A nanobody against a VapC family toxin

The nanobody covered a largely helical surface, where nonpolar side chains lay between charged ones, on a type II toxin-antitoxin system VapC family toxin from a Candidatus Pacearchaeota archaeon. All structures and binding effects described here were computed, and none was measured.

Target sequence: MTKEQKEQDYKKEAIYLDANCFIYAAINSELAGQKAKEILENIKKGLYEKAYSSTLTVDEFLWRVQKEAGRDLSAEGSDIFFSLANFELINIDKQIISKAVELYKDERLDPRDAIHLAAMQSKGVKTIISSDPDFDKIKDIKRIDFTK

Starting nanobody sequence: QVQLQESGGGLVQAGGSLRLSCAASGGTSRIKAMGWFRQAPGKEREFVAASGLRSGRTYYADSVRGRFTISRDNAKNTVYLEMNSLKPEDTAVYYCAAQLLLYLTPPTESEVDFWGQGTQVTVSS

The predicted pose of the binder on its target:
């Protein structure tokens, strides 16, 4: 499938993004960052049915960007999560955490990955935009690696 | 819909200065960054300078760093480009650009959401 066909296929579905996509888009000026920005621009243009991430993602973003570029840039860069059109941050509540603990036990995911999976499941999302191959072991989840 | 109006272009001798202005109107609360691109005859449009409107963080193309200064007046929804030590190579149509999504890297053309109509800057030898 061509790159155009892949992008066209994603126009019809909802997606979930992990923290790496936002981090690369915010601070990486090389090819991986450009590809991450393309995804966020496509979300802004409404090319996906809906895009999601979670409030956990913001915490991960702040920590990672602070470490790489400092506190002030980390705070400024987090504006992406609140300005991006056609995008929703899923609140991580007790119900989602409870499901995450089940996934942690059953799928043997790291705790953070289990929380992301539980959050995306709460919205019925089956496609994750992530550079983390650990999601490949999850049945019925399609992973799209923006870095490739 | 956001509209951008450039002003301040013109003809100037090499070594001279110009100040460009760009006023935004129509839905301006959504704008996160504003800046300038330019296009010389027969060339692709290229980035010049940009400013985040909340933080005031600035970015410059290497070719203009130290000679051009971008600034903003948020009360007027306006950005300015102070161009000093102008060279014939700076001759181009200068376009105001606005972005609805702020990145922390120099912007590319595909990230621009709204364009102005352009203002001609001509630098004579």
């Amino acid at each position: 499938m061509t790159k155009e066909q892949k992008e066209q296929d994603y126009k019809k579905e909802a997606i979930y993004l992990d923290a790496n996509c936002f981090i690369y888009a915010a601070i990486n000026s090389e090819l991986a960052g450009q590809k991450a920005k393309e995804i966020l621009e496509n979300i802004k243009k409404g090319l996906y049915e809906k895009a999601y991430s979670s409030t956990l993602t913001v915490d991960e973003f702040l920590w990672r960007v602070q470490k790489e570029a400092g506190r002030d840039l980390s705070a400024e860069g987090s504006d992406i999560f609140f300005s991006l059109a056609n995008f929703e941050l899923i609140n991580i509540d007790k119900q989602i955490i409870s499901k995450a603990v089940e996934l942690y036990k059953d799928e043997r995911l790291d705790p953070r990955d289990a929380i992301h999976l539980a959050a995306m499941q709460s919205k019925g999302v089956k496609t994750i935009i992530s550079s983390d191959p650990d999601f490949d072991k999850i049945k019925d989840i399609k992973r799209i690696d923006f870095t490739k | 819909q956001v509209q951008l109006q450039e002003s301040g272009g013109g003809l100037v001798q090499a070594g001279g200065s110009l100040r460009l202005s760009c006023a935004a109107s129509g839905g301006t609360s959504r704008i996160k960054a504003m800046g300038w691109f330019r296009q010389a005859p027969g060339k692709e449009r290229e980035f010049v300078a940009a400013s985040g409107l909340r933080s005031g963080r600035t970015y410059y193309a290497d070719s203009v760093r130290g000679r051009f200064t971008i600034s903003r007046d948020n009360a007027k929804n306006t950005v300015y480009l102070e161009m000093n030590s102008l060279k014939p190579e700076d001759t181009a149509v200068y376009y105001c650009a606005a972005q609805l999504l702020l990145y922390l890297t120099p912007p590319t053309e595909s990230e621009v959401d709204f364009w102005g109509q352009g203002t001609q800057v001509t630098v004579s030898s």

Numbering runs sequentially along each chain, without an antibody scheme, and all mutations were in the nanobody. In the starting model, its CDR3 residues L101, Y103 and L104 lay against a patch that included target A25, I27, L73, I80 and L84. CDR2 faced the target's acidic E76 and D79, while the end of CDR3 met target K37, E41 and K44.

Step 1. With S55R in CDR2 and L102I and T105N in CDR3, predicted affinity fell. S55 had hydrogen-bonded to target E76, but the much longer arginine only grazed it, as did I102 in place of the closer-fitting leucine. N105 kept the hydrogen bond to target K37 but gave up threonine's contacts with target I27 and S29, and L104 also lost I27. Looser packing may explain the decline, and the starting design was retained.

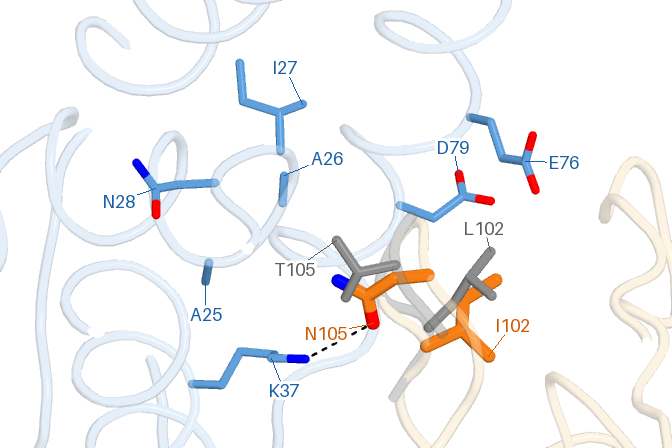
T105N and L102I near target I27, K37 and E76, with old side chains gray, new ones orange and target residues blue. Throughout, dashed lines are the polar contacts of just the one model drawn; the description keeps to bonds found in a majority of the models.

Step 2. Y59W in CDR2 and E111Q in CDR3 raised predicted affinity. Position 59 made no lasting target contact with either ring. E111 had formed a salt bridge with target K37 but also lay against the acidic target E41, whereas the neutral glutamine only brushed them. T105 gained packing against K37, and L102 lost it against target E76. Relief of repulsion from E41 may have outweighed the lost salt bridge. This became the best design so far.

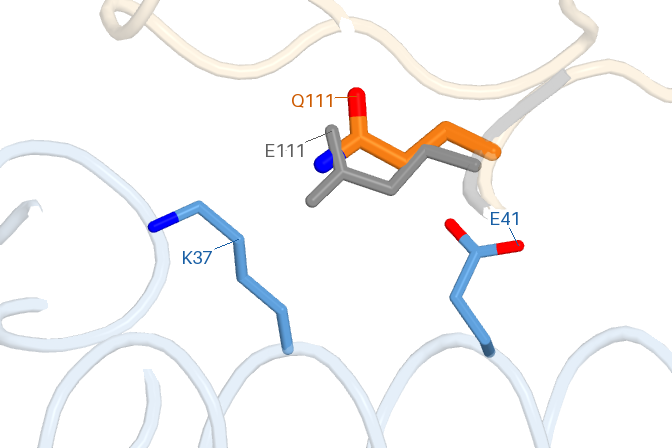
E111Q beside target K37 and E41.

Step 3. The CDR3 mutations L100M and L104H caused a large fall in predicted affinity, and the pair was discarded. No reliable binding mode emerged, so the new contacts were unknown. L100 had only skimmed target S83, but L104 had sat among target I27, L73, E76 and G77, with a backbone hydrogen bond to target A26. A polar, rigid histidine probably suited that site poorly.

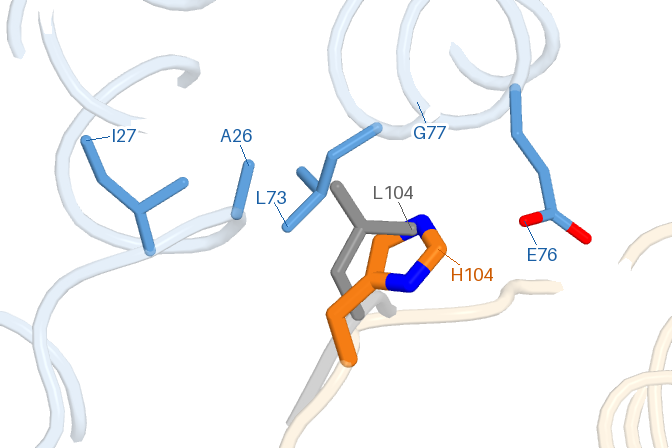
L104H with target A26, I27, L73, E76 and G77.

Step 4. Predicted affinity held about level after R30S in CDR1 and R54S and W59Y in CDR2, so the step 2 design stayed. Positions 30 and 59 had no persistent target contact before or after. S54 lost the arginine's salt bridge with target D79, while L102 regained contact with target E76. That bridge therefore seemed dispensable. The tolerated return to Y59 also suggested, without isolating it, that E111Q drove the earlier gain.

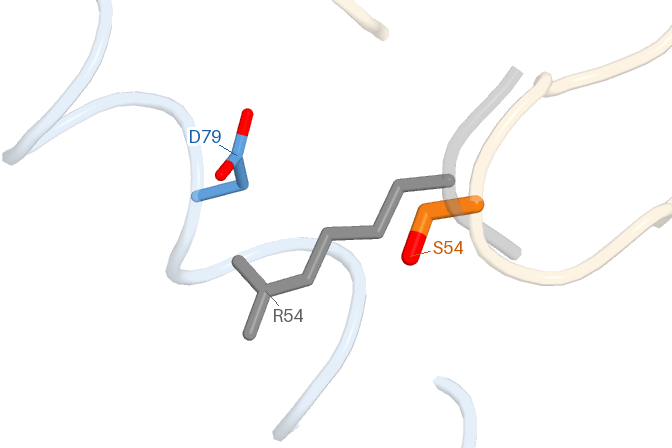
R54S near target D79.

Step 5. L101K, Y103K and L104S, all in CDR3, sharply lowered predicted affinity and were dropped. The variant could not be placed on the target with confidence. L101 had covered target I80, S83 and L84, and Y103 had lain against target A25, K37 and I80 while hydrogen-bonding to target E41. Two charged side chains and a small polar one presumably could not replace the nonpolar center of the interface.

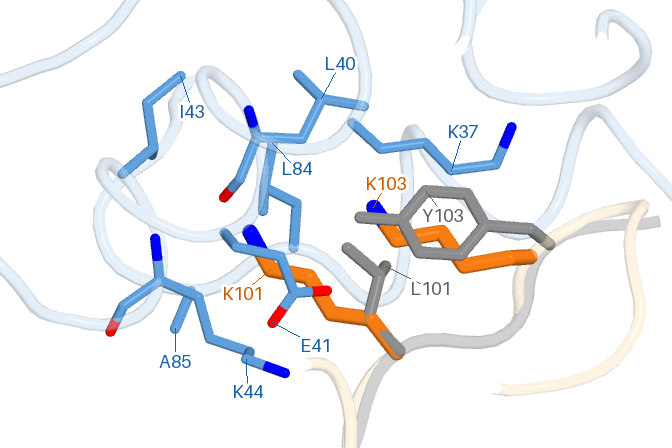
L101K and Y103K, overlaid on the earlier design's pose, near target K37, E41, K44 and L84.

Step 6. A steep drop in predicted affinity followed Y103I, L104F and D113I in CDR3, and none was kept. The model settled on no trustworthy arrangement. Isoleucine could reproduce neither Y103's hydrogen bond to target E41 nor D113's salt bridge with target K44, and phenylalanine was bulkier than the leucine beside target G77. Hydrophobicity alone appeared insufficient without the matching shape and polar groups.

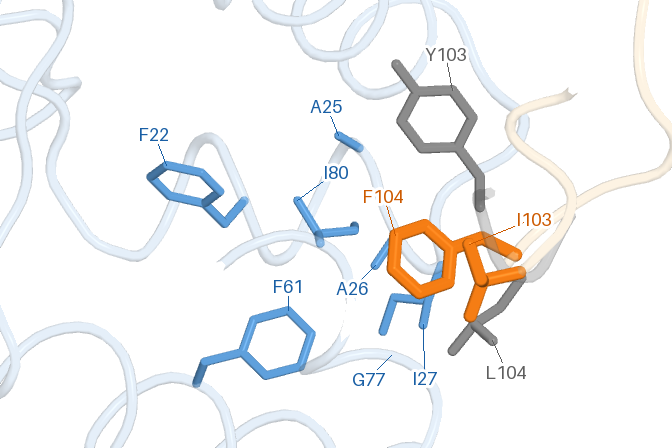
L104F and Y103I, overlaid on the earlier design's pose, near target A25, A26, I27, G77 and I80.

Step 7. When CDR2 received S55D and R57S, predicted affinity fell heavily, leaving the step 2 design in place. The variant's position on the target was uncertain. S55 had hydrogen-bonded to target E76, and R57 had formed a salt bridge with it while resting on target L73. Removing the positive charge and adding a negative one beside this glutamate probably turned attraction into repulsion.

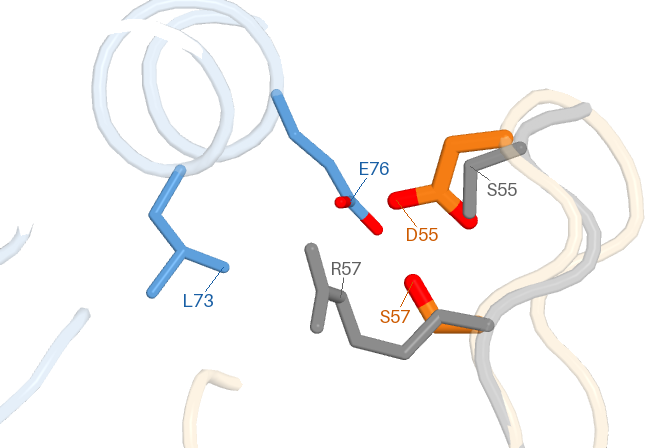
R57S and S55D, overlaid on the earlier design's pose, with target L73 and E76.

Step 8. S55R in CDR2 and Q111R in CDR3 reduced predicted affinity substantially and were not carried forward. R55 lay against target E76 without serine's hydrogen bond. R111 made closer contact than glutamine with target K37 and E41 and hydrogen-bonded to the backbone of target Q34. Meanwhile, L101 traded target I80 for target K44. The added contacts may have come at the cost of shifting CDR3 on the nonpolar patch.

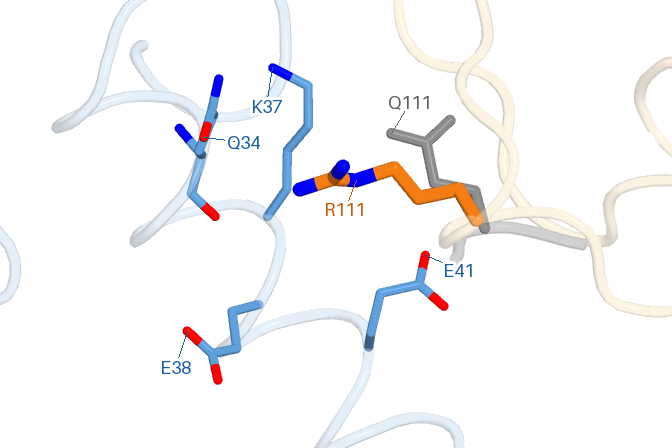
Q111R among target Q34, K37, E38 and E41.

Step 9. Predicted affinity was far lower with Y103M and T105M in CDR3, and both were set aside. No dependable complex was obtained. Methionine lacked both the tyrosine ring and the hydroxyl that had reached target E41, and it was longer than T105, which had fitted against target I27 and K37. Flexible chains may have been poor substitutes for these more defined shapes.

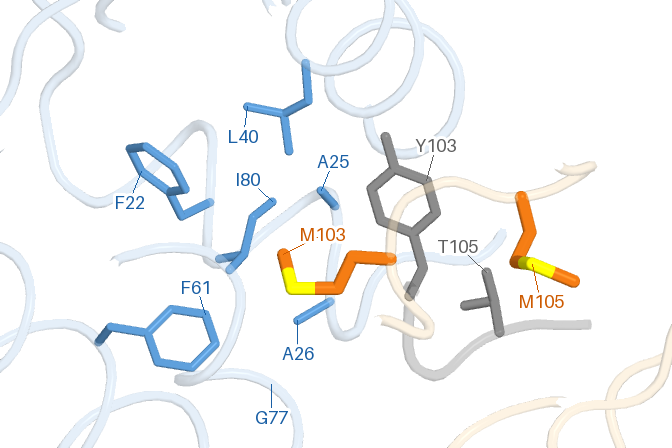
Y103M and T105M near target A25, A26, L40 and I80.

Step 10. With G52N in CDR2 and Q99M and S110E in CDR3, predicted affinity rose. G52 had made no stable contact, whereas the N52 amide hydrogen-bonded to target E76. Position 99 remained without a steady partner, and position 110 still only skirted target E41. Elsewhere, Y103 gained contact with target A26, and D113 settled against target K44 and away from E41's like charge. S55 lost packing against E76 but kept its hydrogen bond. The new N52 bond was a plausible contributor, though no mutation was tested alone. This variant became the best design so far.

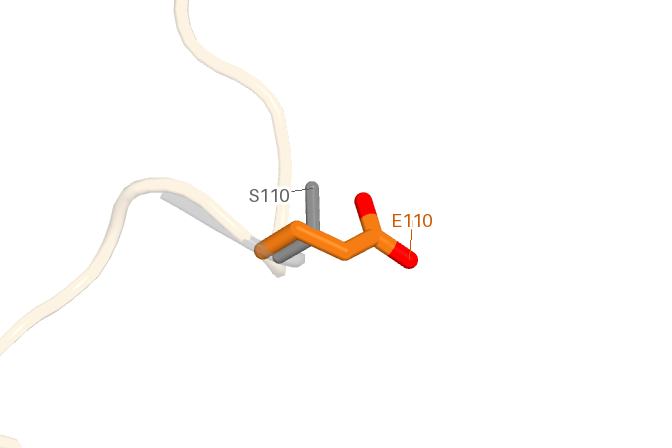
S110E, with no target residue close enough to be drawn.

Step 11. R54G and R57K in CDR2, together with Y103N in CDR3, brought a large fall in predicted affinity, so the step 10 design stood. The binding mode was unresolved. Losing R54's bridge to target D79 had been tolerated in step 4, and K57 preserved the charge facing target E76. Suspicion therefore fell mainly on N103, too small to replace a ring that touched target A25, A26, K37 and I80.

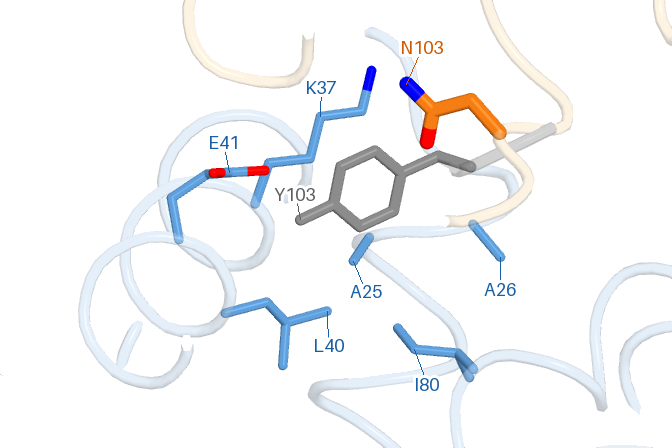
Y103N with target A25, A26, K37, E41 and I80.

Step 12. The combination of W59Y in CDR2 with Y103F and L104A in CDR3 sent predicted affinity sharply down and was rejected. The model gave no credible placement. W59 had only brushed target E76, making the CDR3 changes likelier causes. Phenylalanine lacked the hydroxyl for target E41, and alanine would fill little of leucine's space among target A26, L73, E76 and G77.

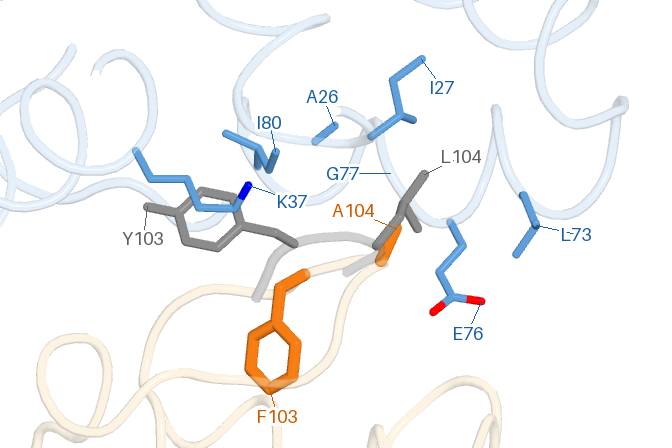
Y103F and L104A, overlaid on the earlier design's pose, near target A26, K37, L73 and I80.

Step 13. Predicted affinity fell with K32Q in CDR1 and L101V in CDR3, and neither was retained. Q32 touched target S83 as lysine had. The shorter V101 kept target I80 and L84 but exchanged S83 for target K44, and Y103 lost target A26. Branching close to the backbone may have altered how the loop sat, although the lost charge at position 32 could also have mattered.

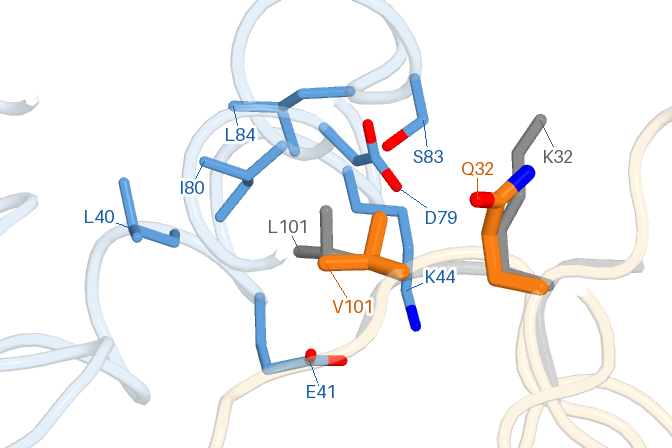
L101V and K32Q near target K44, I80, S83 and L84.

Step 14. S55Y in CDR2 with L101I and Y103F in CDR3 lowered predicted affinity greatly, and the best design so far was unchanged. Y55 lay against target E76 but hydrogen-bonded to target D79 instead. I101, like valine, swapped target S83 for K44. F103 gained target L40 but lost target A26, I80 and the bond to E41. K32 and T105 also shed contacts, and D113 again approached target E41. Together, these changes suggested a poorer seating of CDR3.

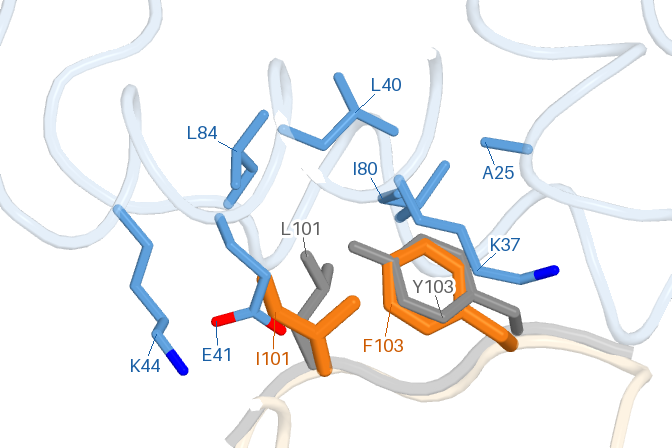
Y103F and L101I near target A25, K37, L40, E41, I80 and L84.

Step 15. After L100N, L102R and Y103G in CDR3, predicted affinity dropped steeply, and the variant was abandoned. Its contacts could not be assigned reliably. L100 and L102 had only grazed target S83 and I80, respectively, whereas glycine removed the whole side chain spanning the nonpolar patch and target E41. That loss, with the added backbone flexibility, was the likeliest explanation.

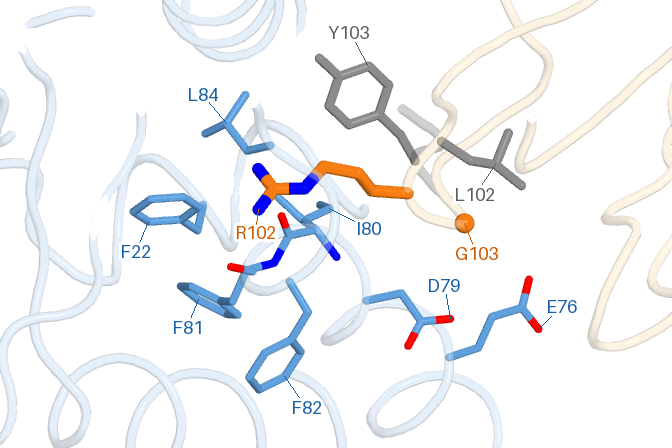
Y103G and L102R, overlaid on the earlier design's pose, near target E76, D79, I80 and L84.

Step 16. L100H, Q111N and D113H in CDR3 produced a large decline in predicted affinity and were not adopted. H100, whose leucine had skimmed target S83, lay against target K44, while the shorter N111 lost close contact with target E41. H113 hydrogen-bonded to E41 and still touched K44, but without aspartate's salt bridge. L101 gained K44 and T105 gained target S29, but Y103 lost target I80 and K32 lost S83. The new contacts apparently did not offset these losses.

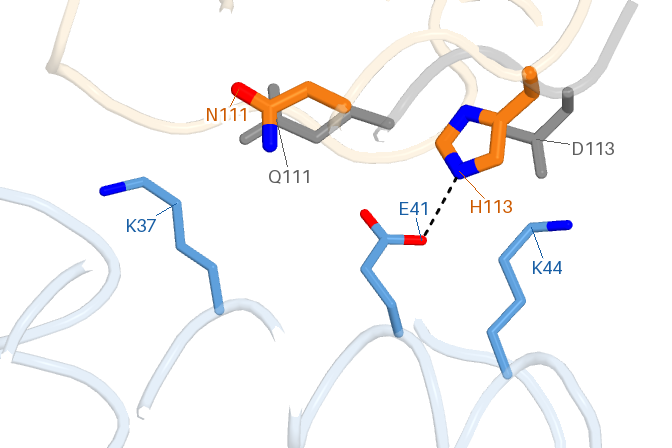
D113H and Q111N with target K37, E41 and K44.

The best design overall came from step 10 and carried G52N, Y59W, Q99M, S110E and E111Q. Its predicted affinity was far higher than that of the starting nanobody, and its interface was modelled with moderate confidence.

Final nanobody sequence: QVQLQESGGGLVQAGGSLRLSCAASGGTSRIKAMGWFRQAPGKEREFVAASNLRSGRTWYADSVRGRFTISRDNAKNTVYLEMNSLKPEDTAVYYCAAMLLLYLTPPTEEQVDFWGQGTQVTVSS

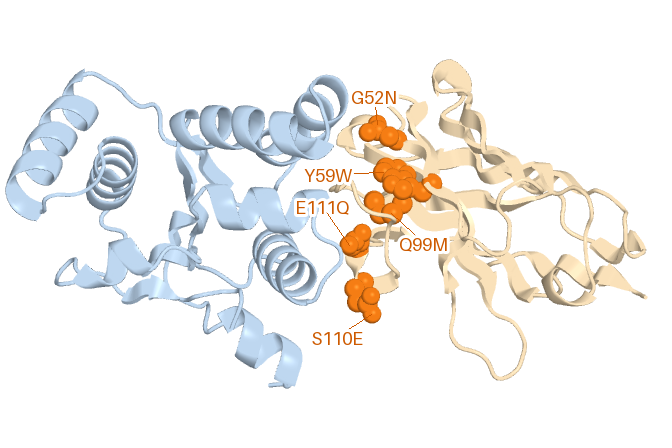
The final complex, with the target pale blue, the nanobody pale orange and side chains that differ from the start as orange spheres.

The predictions favored an interface centered on nanobody CDR3: leucine at 101 over target I80 and L84, tyrosine at 103 joining the nonpolar patch to target E41, and leucine at 104 beside target A26, L73 and G77. Every variant altering one of these had lower predicted affinity, even with similar side chains, although each carried other mutations too. In CDR2, they favored compact hydrogen-bond donors at 52 and 55 and arginine at 57, all facing target E76. Along the edge of the site, they favored threonine at 105 against target I27 and K37, neutral glutamine at 111 beside target E41, and aspartate at 113 paired with target K44. They argued against bulky or acidic residues at 55, against losing the ring or hydroxyl at 103, and against gaining peripheral contacts at the expense of CDR3's fit over target I80.